Designing a nanobody against E. coli YheU

A tryptophan on a strand is the landmark of this site on YheU, a UPF0270 protein from Escherichia coli. The site also takes in the target's N-terminal loop and a helix bearing both greasy and charged side chains. All structures and outcomes here come from computation, not from experiment.

Target sequence: MLIPWQDLSPETLENLIESFVLREGTDYGEHERTLEQKVADVKRQLQCGEAVLVWSELHETVNIMPRSQFRE

Starting nanobody: QVQLVETGGGLVQPGGSLRLSCTASGFTVSDHDMNWVRQAPGKGLEWLSSIFSYKGIILYADSVKGRFTISRDNAKNTLYLQMNSLQPDDTAVYFCAKGPNYRDPHDEPYWGQGTQVTVSS

Folding the sequences together gives this model.
Amino acid sequence: MLIPWQDLSPETLENLIESFVLREGTDYGEHERTLEQKVADVKRQLQCGEAVLVWSELHETVNIMPRSQFRE
Amino acid sequence: QVQLVETGGGLVQPGGSLRLSCTASGFTVSDHDMNWVRQAPGKGLEWLSSIFSYKGIILYADSVKGRFTISRDNAKNTLYLQMNSLQPDDTAVYFCAKGPNYRDPHDEPYWGQGTQVTVSS
């Protein structure tokens, strides 16, 4: 199920993106990018339509995933 | 063993209110993303609301925003859904759903048995 990220407050959206970045773990062997930089990258992906915010029935949580992988 | 027991469903008139409870055992509610979903007769599952372990982030589906409120009581290990301004199309079986604990790679999703909510004049 697609969730319109545009309906979230800026604070909620930012915290949600942070939760997603932290789930993916930290970059191994690479430390040039801060949490804020990773969050900004995900926000840009949402804004340009490369990523979507979805409810996943299989995982029973809200995820951010590439739009090309979302089929239903 | 993981269990989720939903209670608080029933018959209510349009415009009425109900509070659903989901009591958890076998895990700590605040360590997981937790969800309310429903299934109306002859329809698929509809996501309603989530509360995250991370910072207690709360999300609502547009269909229930402003009418439903998710909360949790960590001392009672219980998730709640306060439902106001109920209408007939809110009639469904309501499920509490356990999402992931991101610190446990063996954690699996789990659903309760559901509780029936019927809104009818």
């Amino acid at each position: 199920m697609l969730i319109p990220w545009q309906d979230l407050s800026p604070e909620t959206l930012e915290n949600l993106i942070e939760s997603f970045v932290l789930r993916e773990g930290t970059d191994y062997g690479e430390h040039e990018r801060t949490l804020e930089q990773k969050v900004a990258d995900v926000k840009r992906q949402l804004q340009c339509g490369e990523a979507v915010l979805v409810w996943s029935e299989l995982h029973e949580t809200v995820n951010i995933m590439p739009r090309s992988q979302f089929r239903e | 063993q993981v269990q989720l027991v939903e209670t608080g469903g029933g018959l209510v008139q349009p415009g009425g209110s109900l509070r659903l409870s989901c009591t958890a055992s076998g895990f700590t509610v605040s360590d997981h993303d937790m969800n309310w979903v429903r299934q109306a007769p002859g329809k698929g599952l509809e996501w309603l609301s989530s509360i995250f372990s991370y910072k207690g982030i709360i999300l609502y589906a547009d269909s229930v925003k402003g009418r439903f409120t998710i909360s949790r009581d960590n001392a009672k290990n219980t998730l709640y859904l306060q439902m106001n301004s109920l209408q007939p199309d809110d009639t469904a079986v309501y499920f509490c759903a356990k999402g992931p604990n991101y610190r446990d790679p063996h954690d699996e999703p789990y659903w309760g048995q559901g509780t029936q909510v019927t809104v009818s004049s």

Residues are numbered sequentially along each chain, not by an antibody scheme. At the start, the binder's framework residues Val37 and Trp47 lie against that tryptophan, target Trp55. CDR2 covers the helix, binder Asp33 in CDR1 forms a salt bridge with target Arg23, and CDR3 reaches target Glu60 and Thr61. Each trial makes replacements in the best binder so far, the incumbent.

Trial 1. What happens on changing glutamate 108 to arginine?

Result: The variant scores about level with the incumbent, which stays. Neither side chain at this CDR3 position holds a contact with the target. Elsewhere, hydrogen bonds to target Glu60 and Thr61 disappear at no evident cost.

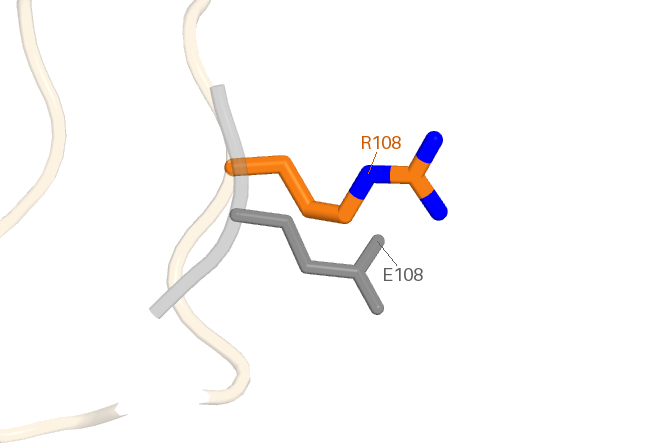
Glutamate 108 to arginine, with the old side chain gray and the new one orange; target residues, blue in close-ups, are too distant to appear here. Dashes in these pictures mark polar contacts in a single prediction; the text counts only contacts that most of the models share.

Trial 2. What about serine 50 to phenylalanine with isoleucine 57 to threonine, both in CDR2?

Result: The pair scores below the incumbent and is dropped. Phe50 rests on target Thr61 and Val62, where serine made little contact, and Thr57 still meets target Asn15. However, binder Lys55 and Tyr102 lose hydrogen bonds, which may outweigh the added packing.

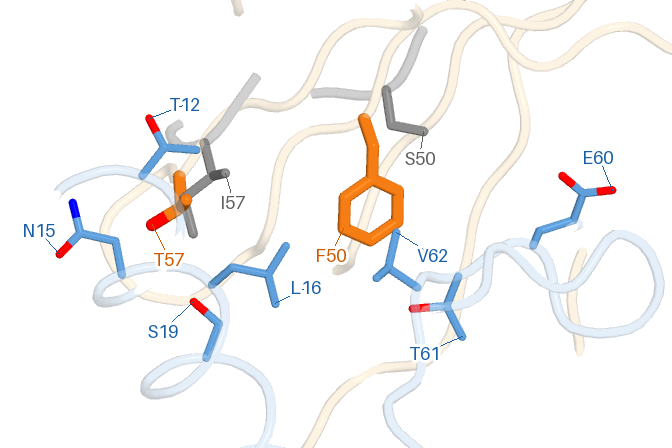
Serine 50 to phenylalanine and isoleucine 57 to threonine, with target Asn15, Thr61 and Val62.

Trial 3. How does aspartate 33 to tyrosine fare alongside tyrosine 102 to aspartate?

Result: This exchange between CDR1 and CDR3 comes out behind in the prediction. The old residues held target Arg23 and Thr61 through a salt bridge, hydrogen bonds and packing, while the new ones only graze the surface. An acid apparently needs the proper placement to engage that arginine.

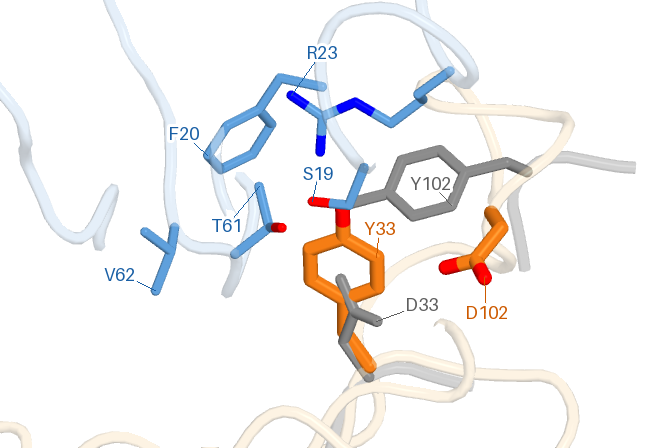
Aspartate 33 to tyrosine and tyrosine 102 to aspartate, near target Arg23 and Thr61.

Trial 4. What follows from aspartate 31 to asparagine and glycine 99 to aspartate?

Result: The variant scores above the incumbent and takes its place. In CDR3, Asp99 hydrogen-bonds to target Thr61, which glycine has no side chain to reach, although binder Asp33 gives up its own bond there. CDR2 gains packing on the helix. Position 31 in CDR1 stays clear of the target, so Asp99 is the likelier contributor, but the two are not tested apart.

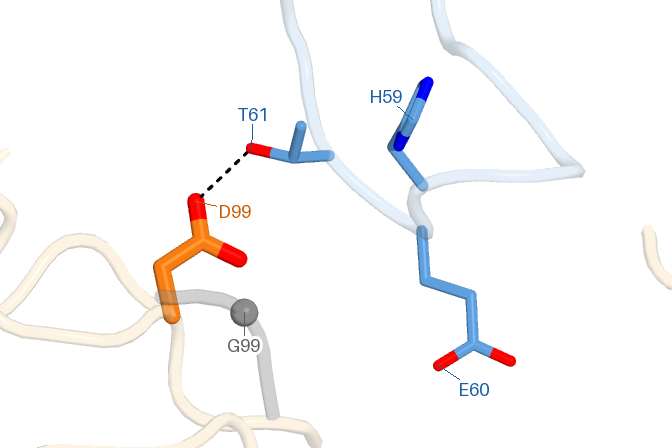
Glycine 99 to aspartate, beside target His59, Glu60 and Thr61.

Trial 5. What about aspartate 99 to glutamate with tyrosine 102 to alanine?

Result: The combination is computed to be favorable, and both replacements carry forward. Glu99 lies against target Thr61 and hydrogen-bonds to the backbone of target Val62, plausibly thanks to its longer reach. Ala102 still touches target Arg23 but lacks the tyrosine's bond to Thr61. The gain belongs to the pair.

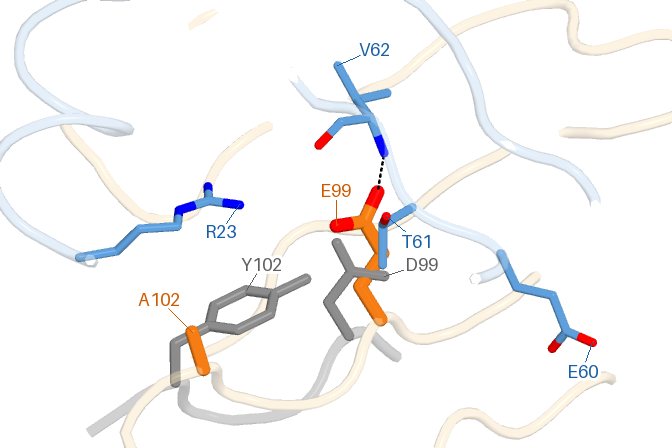
Aspartate 99 to glutamate and tyrosine 102 to alanine, with target Arg23, Thr61 and Val62.

Trial 6. How does the design respond to lysine 55 to glutamate and alanine 102 to threonine?

Result: It scores far below the incumbent, with no dependable model of the complex. Binder Lys55 had a hydrogen bond to target Asn15 and a salt bridge to target Glu18. A glutamate there would probably repel that acid, though the threonine may also matter.

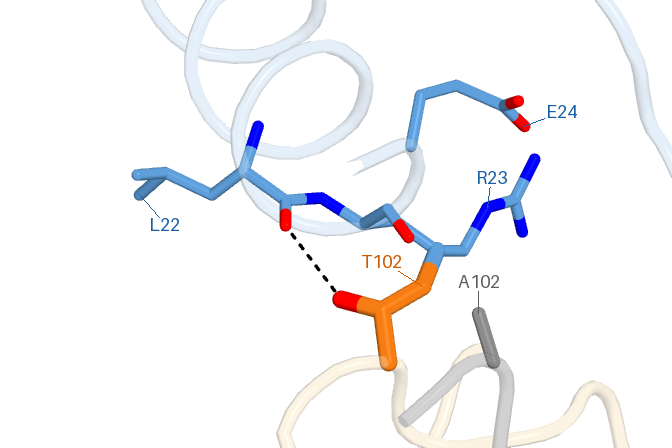
Alanine 102 to threonine, near target Leu22, Arg23 and Glu24.

Trial 7. What comes of asparagine 35 to proline with phenylalanine 52 to arginine?

Result: The pair is computed to be strongly unfavorable, and the binder's placement becomes uncertain. Phe52 covered target Leu16, Ser19, Phe20 and Val62, a mostly oily patch unlikely to welcome a charge. Asn35 hardly met the target, but proline could distort the end of CDR1.

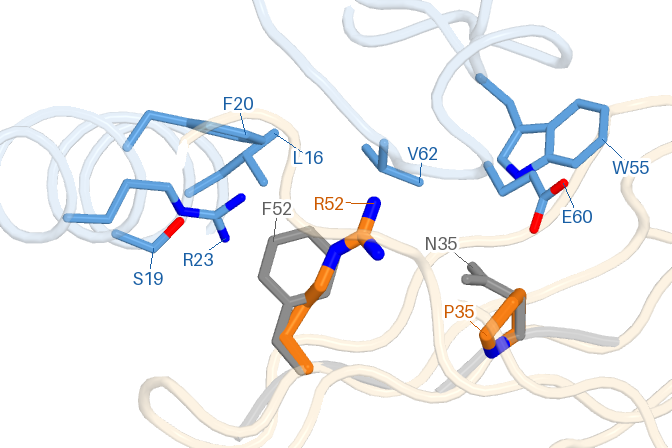
Asparagine 35 to proline and phenylalanine 52 to arginine, overlaid on the earlier design's pose, with target Leu16, Phe20, Trp55 and Val62.

Trial 8. What does proline 109 to valine do by itself?

Result: Valine comes out ahead in the prediction and joins the incumbent. Both residues sit against target Glu60, and no new contact appears, so the contacts do not explain the gain. Perhaps valine suits the CDR3 backbone better than proline's rigid ring.

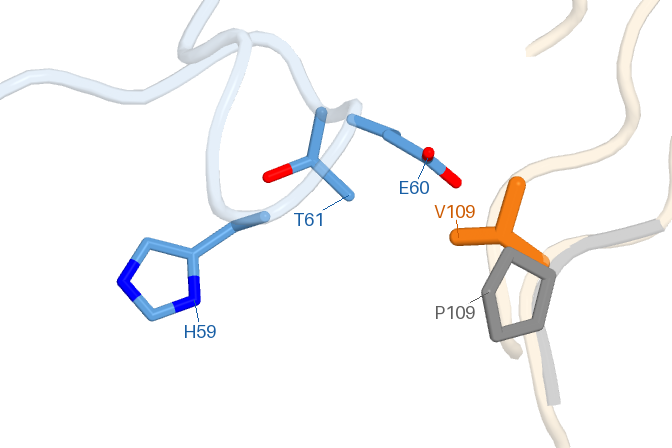
Proline 109 to valine, beside target His59, Glu60 and Thr61.

Trial 9. What about lysine 55 to arginine with valine 109 to proline?

Result: This variant scores below the incumbent. Arginine reproduces the lysine's contacts with target Asn15 and Glu18, and proline still meets target Glu60. Undoing the previous gain could account for the decline, so arginine's own effect is unclear.

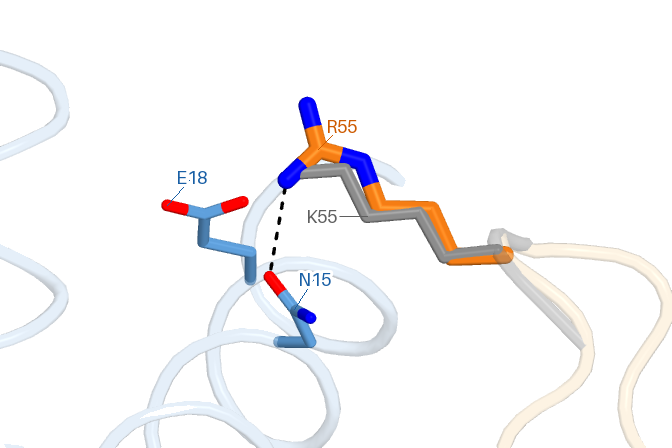
Lysine 55 to arginine, with target Asn15 and Glu18.

Trial 10. How does isoleucine 57 to tryptophan fare alone?

Result: It falls far behind in the prediction, and no reliable binding arrangement emerges. The isoleucine nestled against Asn15 and Leu16 on the target helix. Here the loss traces to a single replacement, probably because the large indole does not fit.

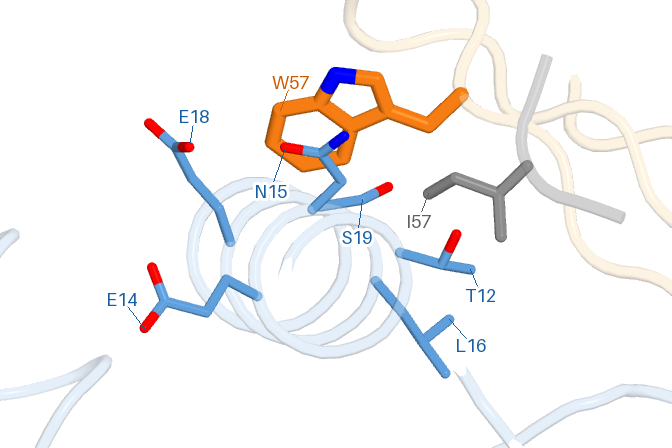
Isoleucine 57 to tryptophan, near target Thr12, Asn15 and Leu16.

Trial 11. What follows from tyrosine 54 to leucine and glutamate 99 to tyrosine?

Result: Together they score far below the incumbent, leaving the complex poorly defined. Binder Tyr54 lay along the helix and hydrogen-bonded to target Glu18, which a leucine side chain cannot do. The acid that reached the backbone of target Val62 is also gone, and either loss could be responsible.

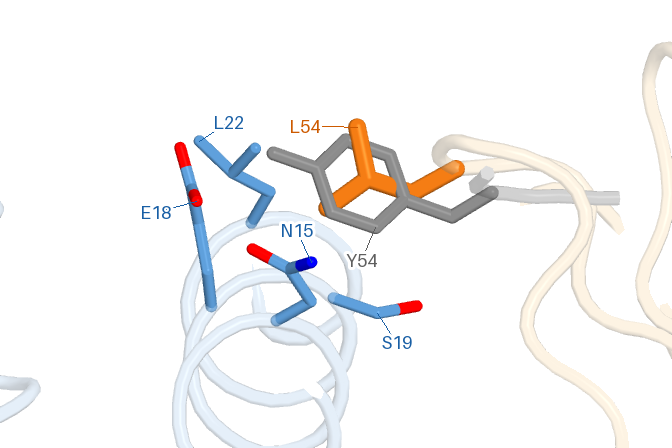
Tyrosine 54 to leucine, with target Asn15, Glu18, Ser19 and Leu22.

Trial 12. What happens with phenylalanine 52 to leucine plus lysine 55 to arginine?

Result: The change is computed to be unfavorable. Arginine again keeps the lysine's contacts, but Leu52 only skims target Leu16 and Ser19, where the ring pressed on Leu16, Phe20 and Val62. An underfilled hydrophobic patch seems the likelier cause.

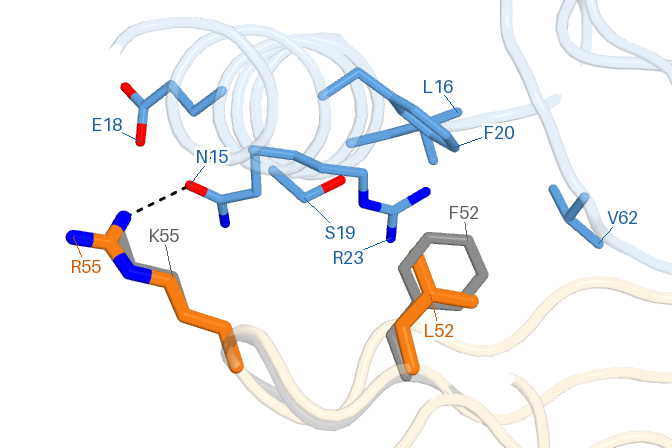
Phenylalanine 52 to leucine and lysine 55 to arginine, with target Leu16, Glu18, Phe20 and Val62.

Trial 13. What about isoleucine 57 to tyrosine with glutamate 99 to serine?

Result: The variant comes out far behind in the prediction and cannot be placed with confidence. Tyrosine may crowd target Asn15 and Leu16, as suspected for tryptophan, while serine is probably too short to reach the backbone of target Val62.

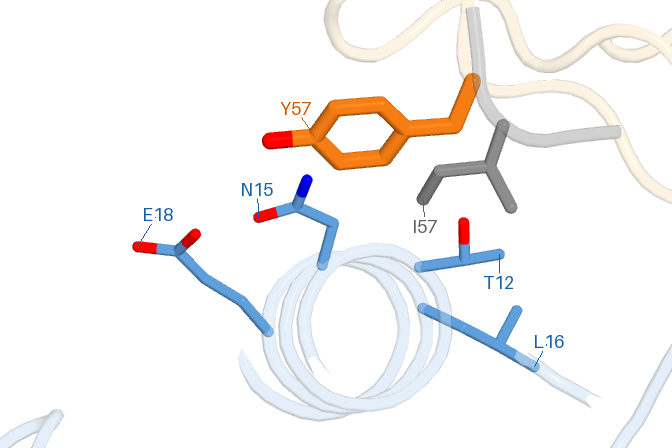
Isoleucine 57 to tyrosine, near target Thr12, Asn15, Leu16 and Glu18.

Trial 14. How do leucine 59 to isoleucine and glutamate 99 to leucine fare together?

Result: They score far below the incumbent. In CDR2, Ile59 keeps target Leu8 but trades Leu16 for Val62. Leu99 touches target Glu60 and Thr61, yet its side chain cannot hydrogen-bond. Binder Val37 and Leu45 also come away from target Trp55, so the damage may be spread across the interface.

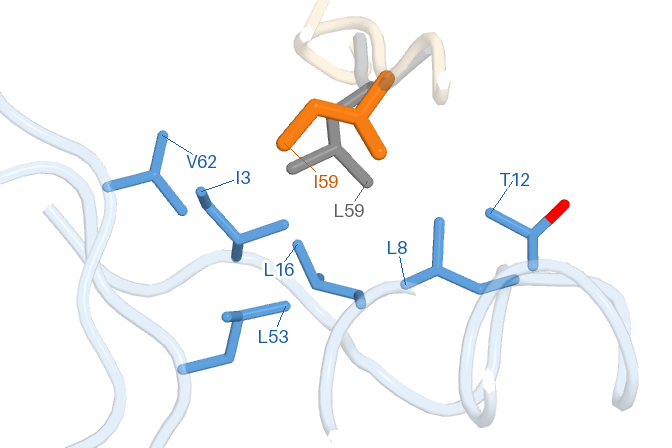
Leucine 59 to isoleucine, among target Ile3, Leu8, Leu16 and Val62.

Trial 15. What comes of asparagine 35 to tryptophan with isoleucine 57 to threonine?

Result: This pair is computed to be highly unfavorable, and yields no trustworthy complex. Asn35 just brushed target Trp55, Glu60 and Val62, where a tryptophan may lack room. Threonine offers the helix less greasy surface than isoleucine, which may add to the cost.

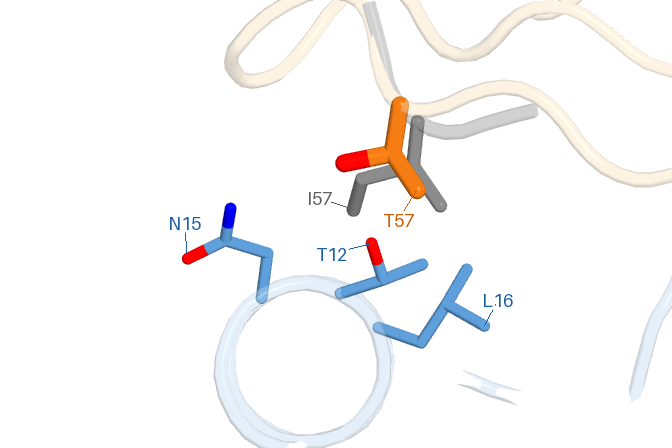
Isoleucine 57 to threonine, beside target Thr12, Asn15 and Leu16.

Trial 16. What about phenylalanine 52 to tyrosine with valine 109 to alanine?

Result: The design scores far below the incumbent and finds no convincing position on the target. The added hydroxyl could be costly to bury among target Leu16, Phe20 and Val62, and alanine has less bulk to set against target Glu60.

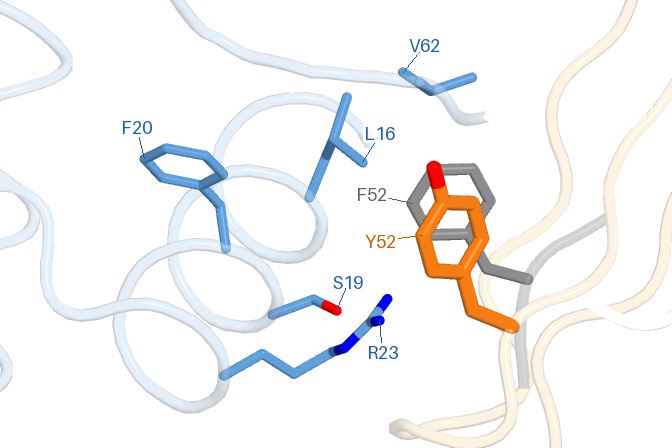
Phenylalanine 52 to tyrosine, with target Leu16, Phe20 and Val62.

Trial 17. What happens on changing asparagine 35 to threonine and serine 50 to glycine?

Result: The prediction puts this variant far behind. The original residues made only glancing contact near target Val62, and their replacements make no lasting contact. Binder Glu99 also loses its bond to the target backbone, suggesting that these small residues support the interface indirectly.

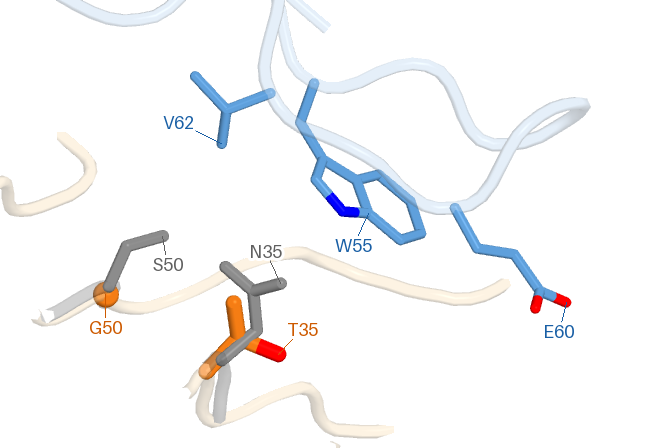
Asparagine 35 to threonine and serine 50 to glycine, near target Trp55, Glu60 and Val62.

Trial 18. How does lysine 55 to alanine fare with valine 109 to asparagine?

Result: The two are computed to be very unfavorable, with the binding geometry left in doubt. Alanine cannot supply the lysine's bonds to target Asn15 and Glu18, and asparagine puts a polar group where valine leaned on target Glu60. Their separate effects are unknown.

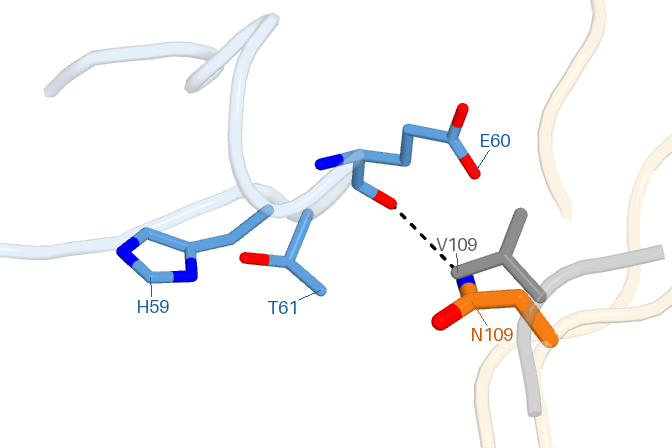
Valine 109 to asparagine, beside target His59, Glu60 and Thr61.

Trial 19. What follows from glutamate 99 to threonine and arginine 103 to leucine, both in CDR3?

Result: The variant scores far below the incumbent. Thr99 still touches target Thr61 but lacks the bond to the Val62 backbone, and binder Leu45 and Trp111 lose contact with target Trp55. Neither residue at position 103 steadily meets the target, which points toward position 99 without proving it.

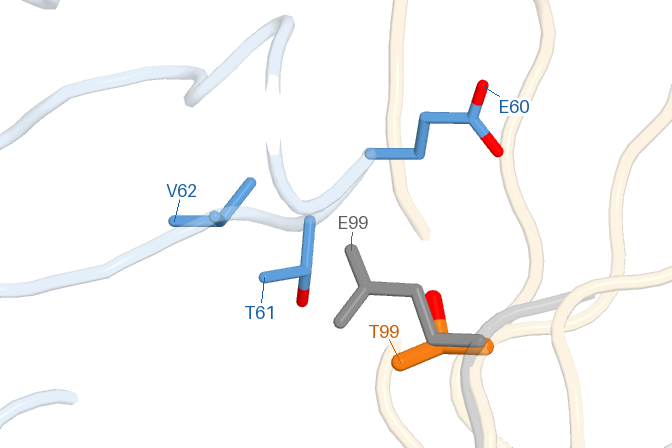
Glutamate 99 to threonine, with target Glu60, Thr61 and Val62.

The best design is the one from trial 8, which scores far above the start and has a confidently predicted interface. Its net replacements are aspartate 31 to asparagine, glycine 99 to glutamate, tyrosine 102 to alanine and proline 109 to valine.

Final nanobody: QVQLVETGGGLVQPGGSLRLSCTASGFTVSNHDMNWVRQAPGKGLEWLSSIFSYKGIILYADSVKGRFTISRDNAKNTLYLQMNSLQPDDTAVYFCAKEPNARDPHDEVYWGQGTQVTVSS

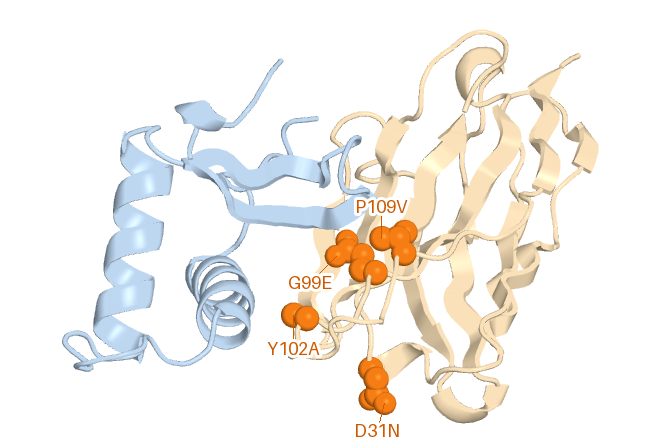
The final complex, with the target pale blue, the binder pale orange and side chains that differ from the start as orange spheres.

Along the target helix, the predictions favor keeping the starting CDR2. That means phenylalanine at binder position 52 for the patch of target Leu16, Phe20 and Val62, tyrosine at 54 and a positive charge at 55 for target Glu18, and medium aliphatic side chains at 57 and 59. Binder Asp33 pairs with target Arg23. Framework residues Val37, Leu45, Trp47 and Trp111 surround target Trp55, though none of them is varied.

Along the target strand, the predictions favor an acid at binder position 99, with the best design's glutamate reaching the backbone of target Val62, and valine at 109 against target Glu60. Alongside that glutamate, alanine suffices at binder position 102.

The clearest thing to avoid is a bulky ring at binder position 57. Paired replacements also argue, less directly, against a smaller or more polar residue at 52, removing or reversing the charge at 55, giving up the acid at 99, and remodelling Asn35 or Ser50 merely because they make so little contact.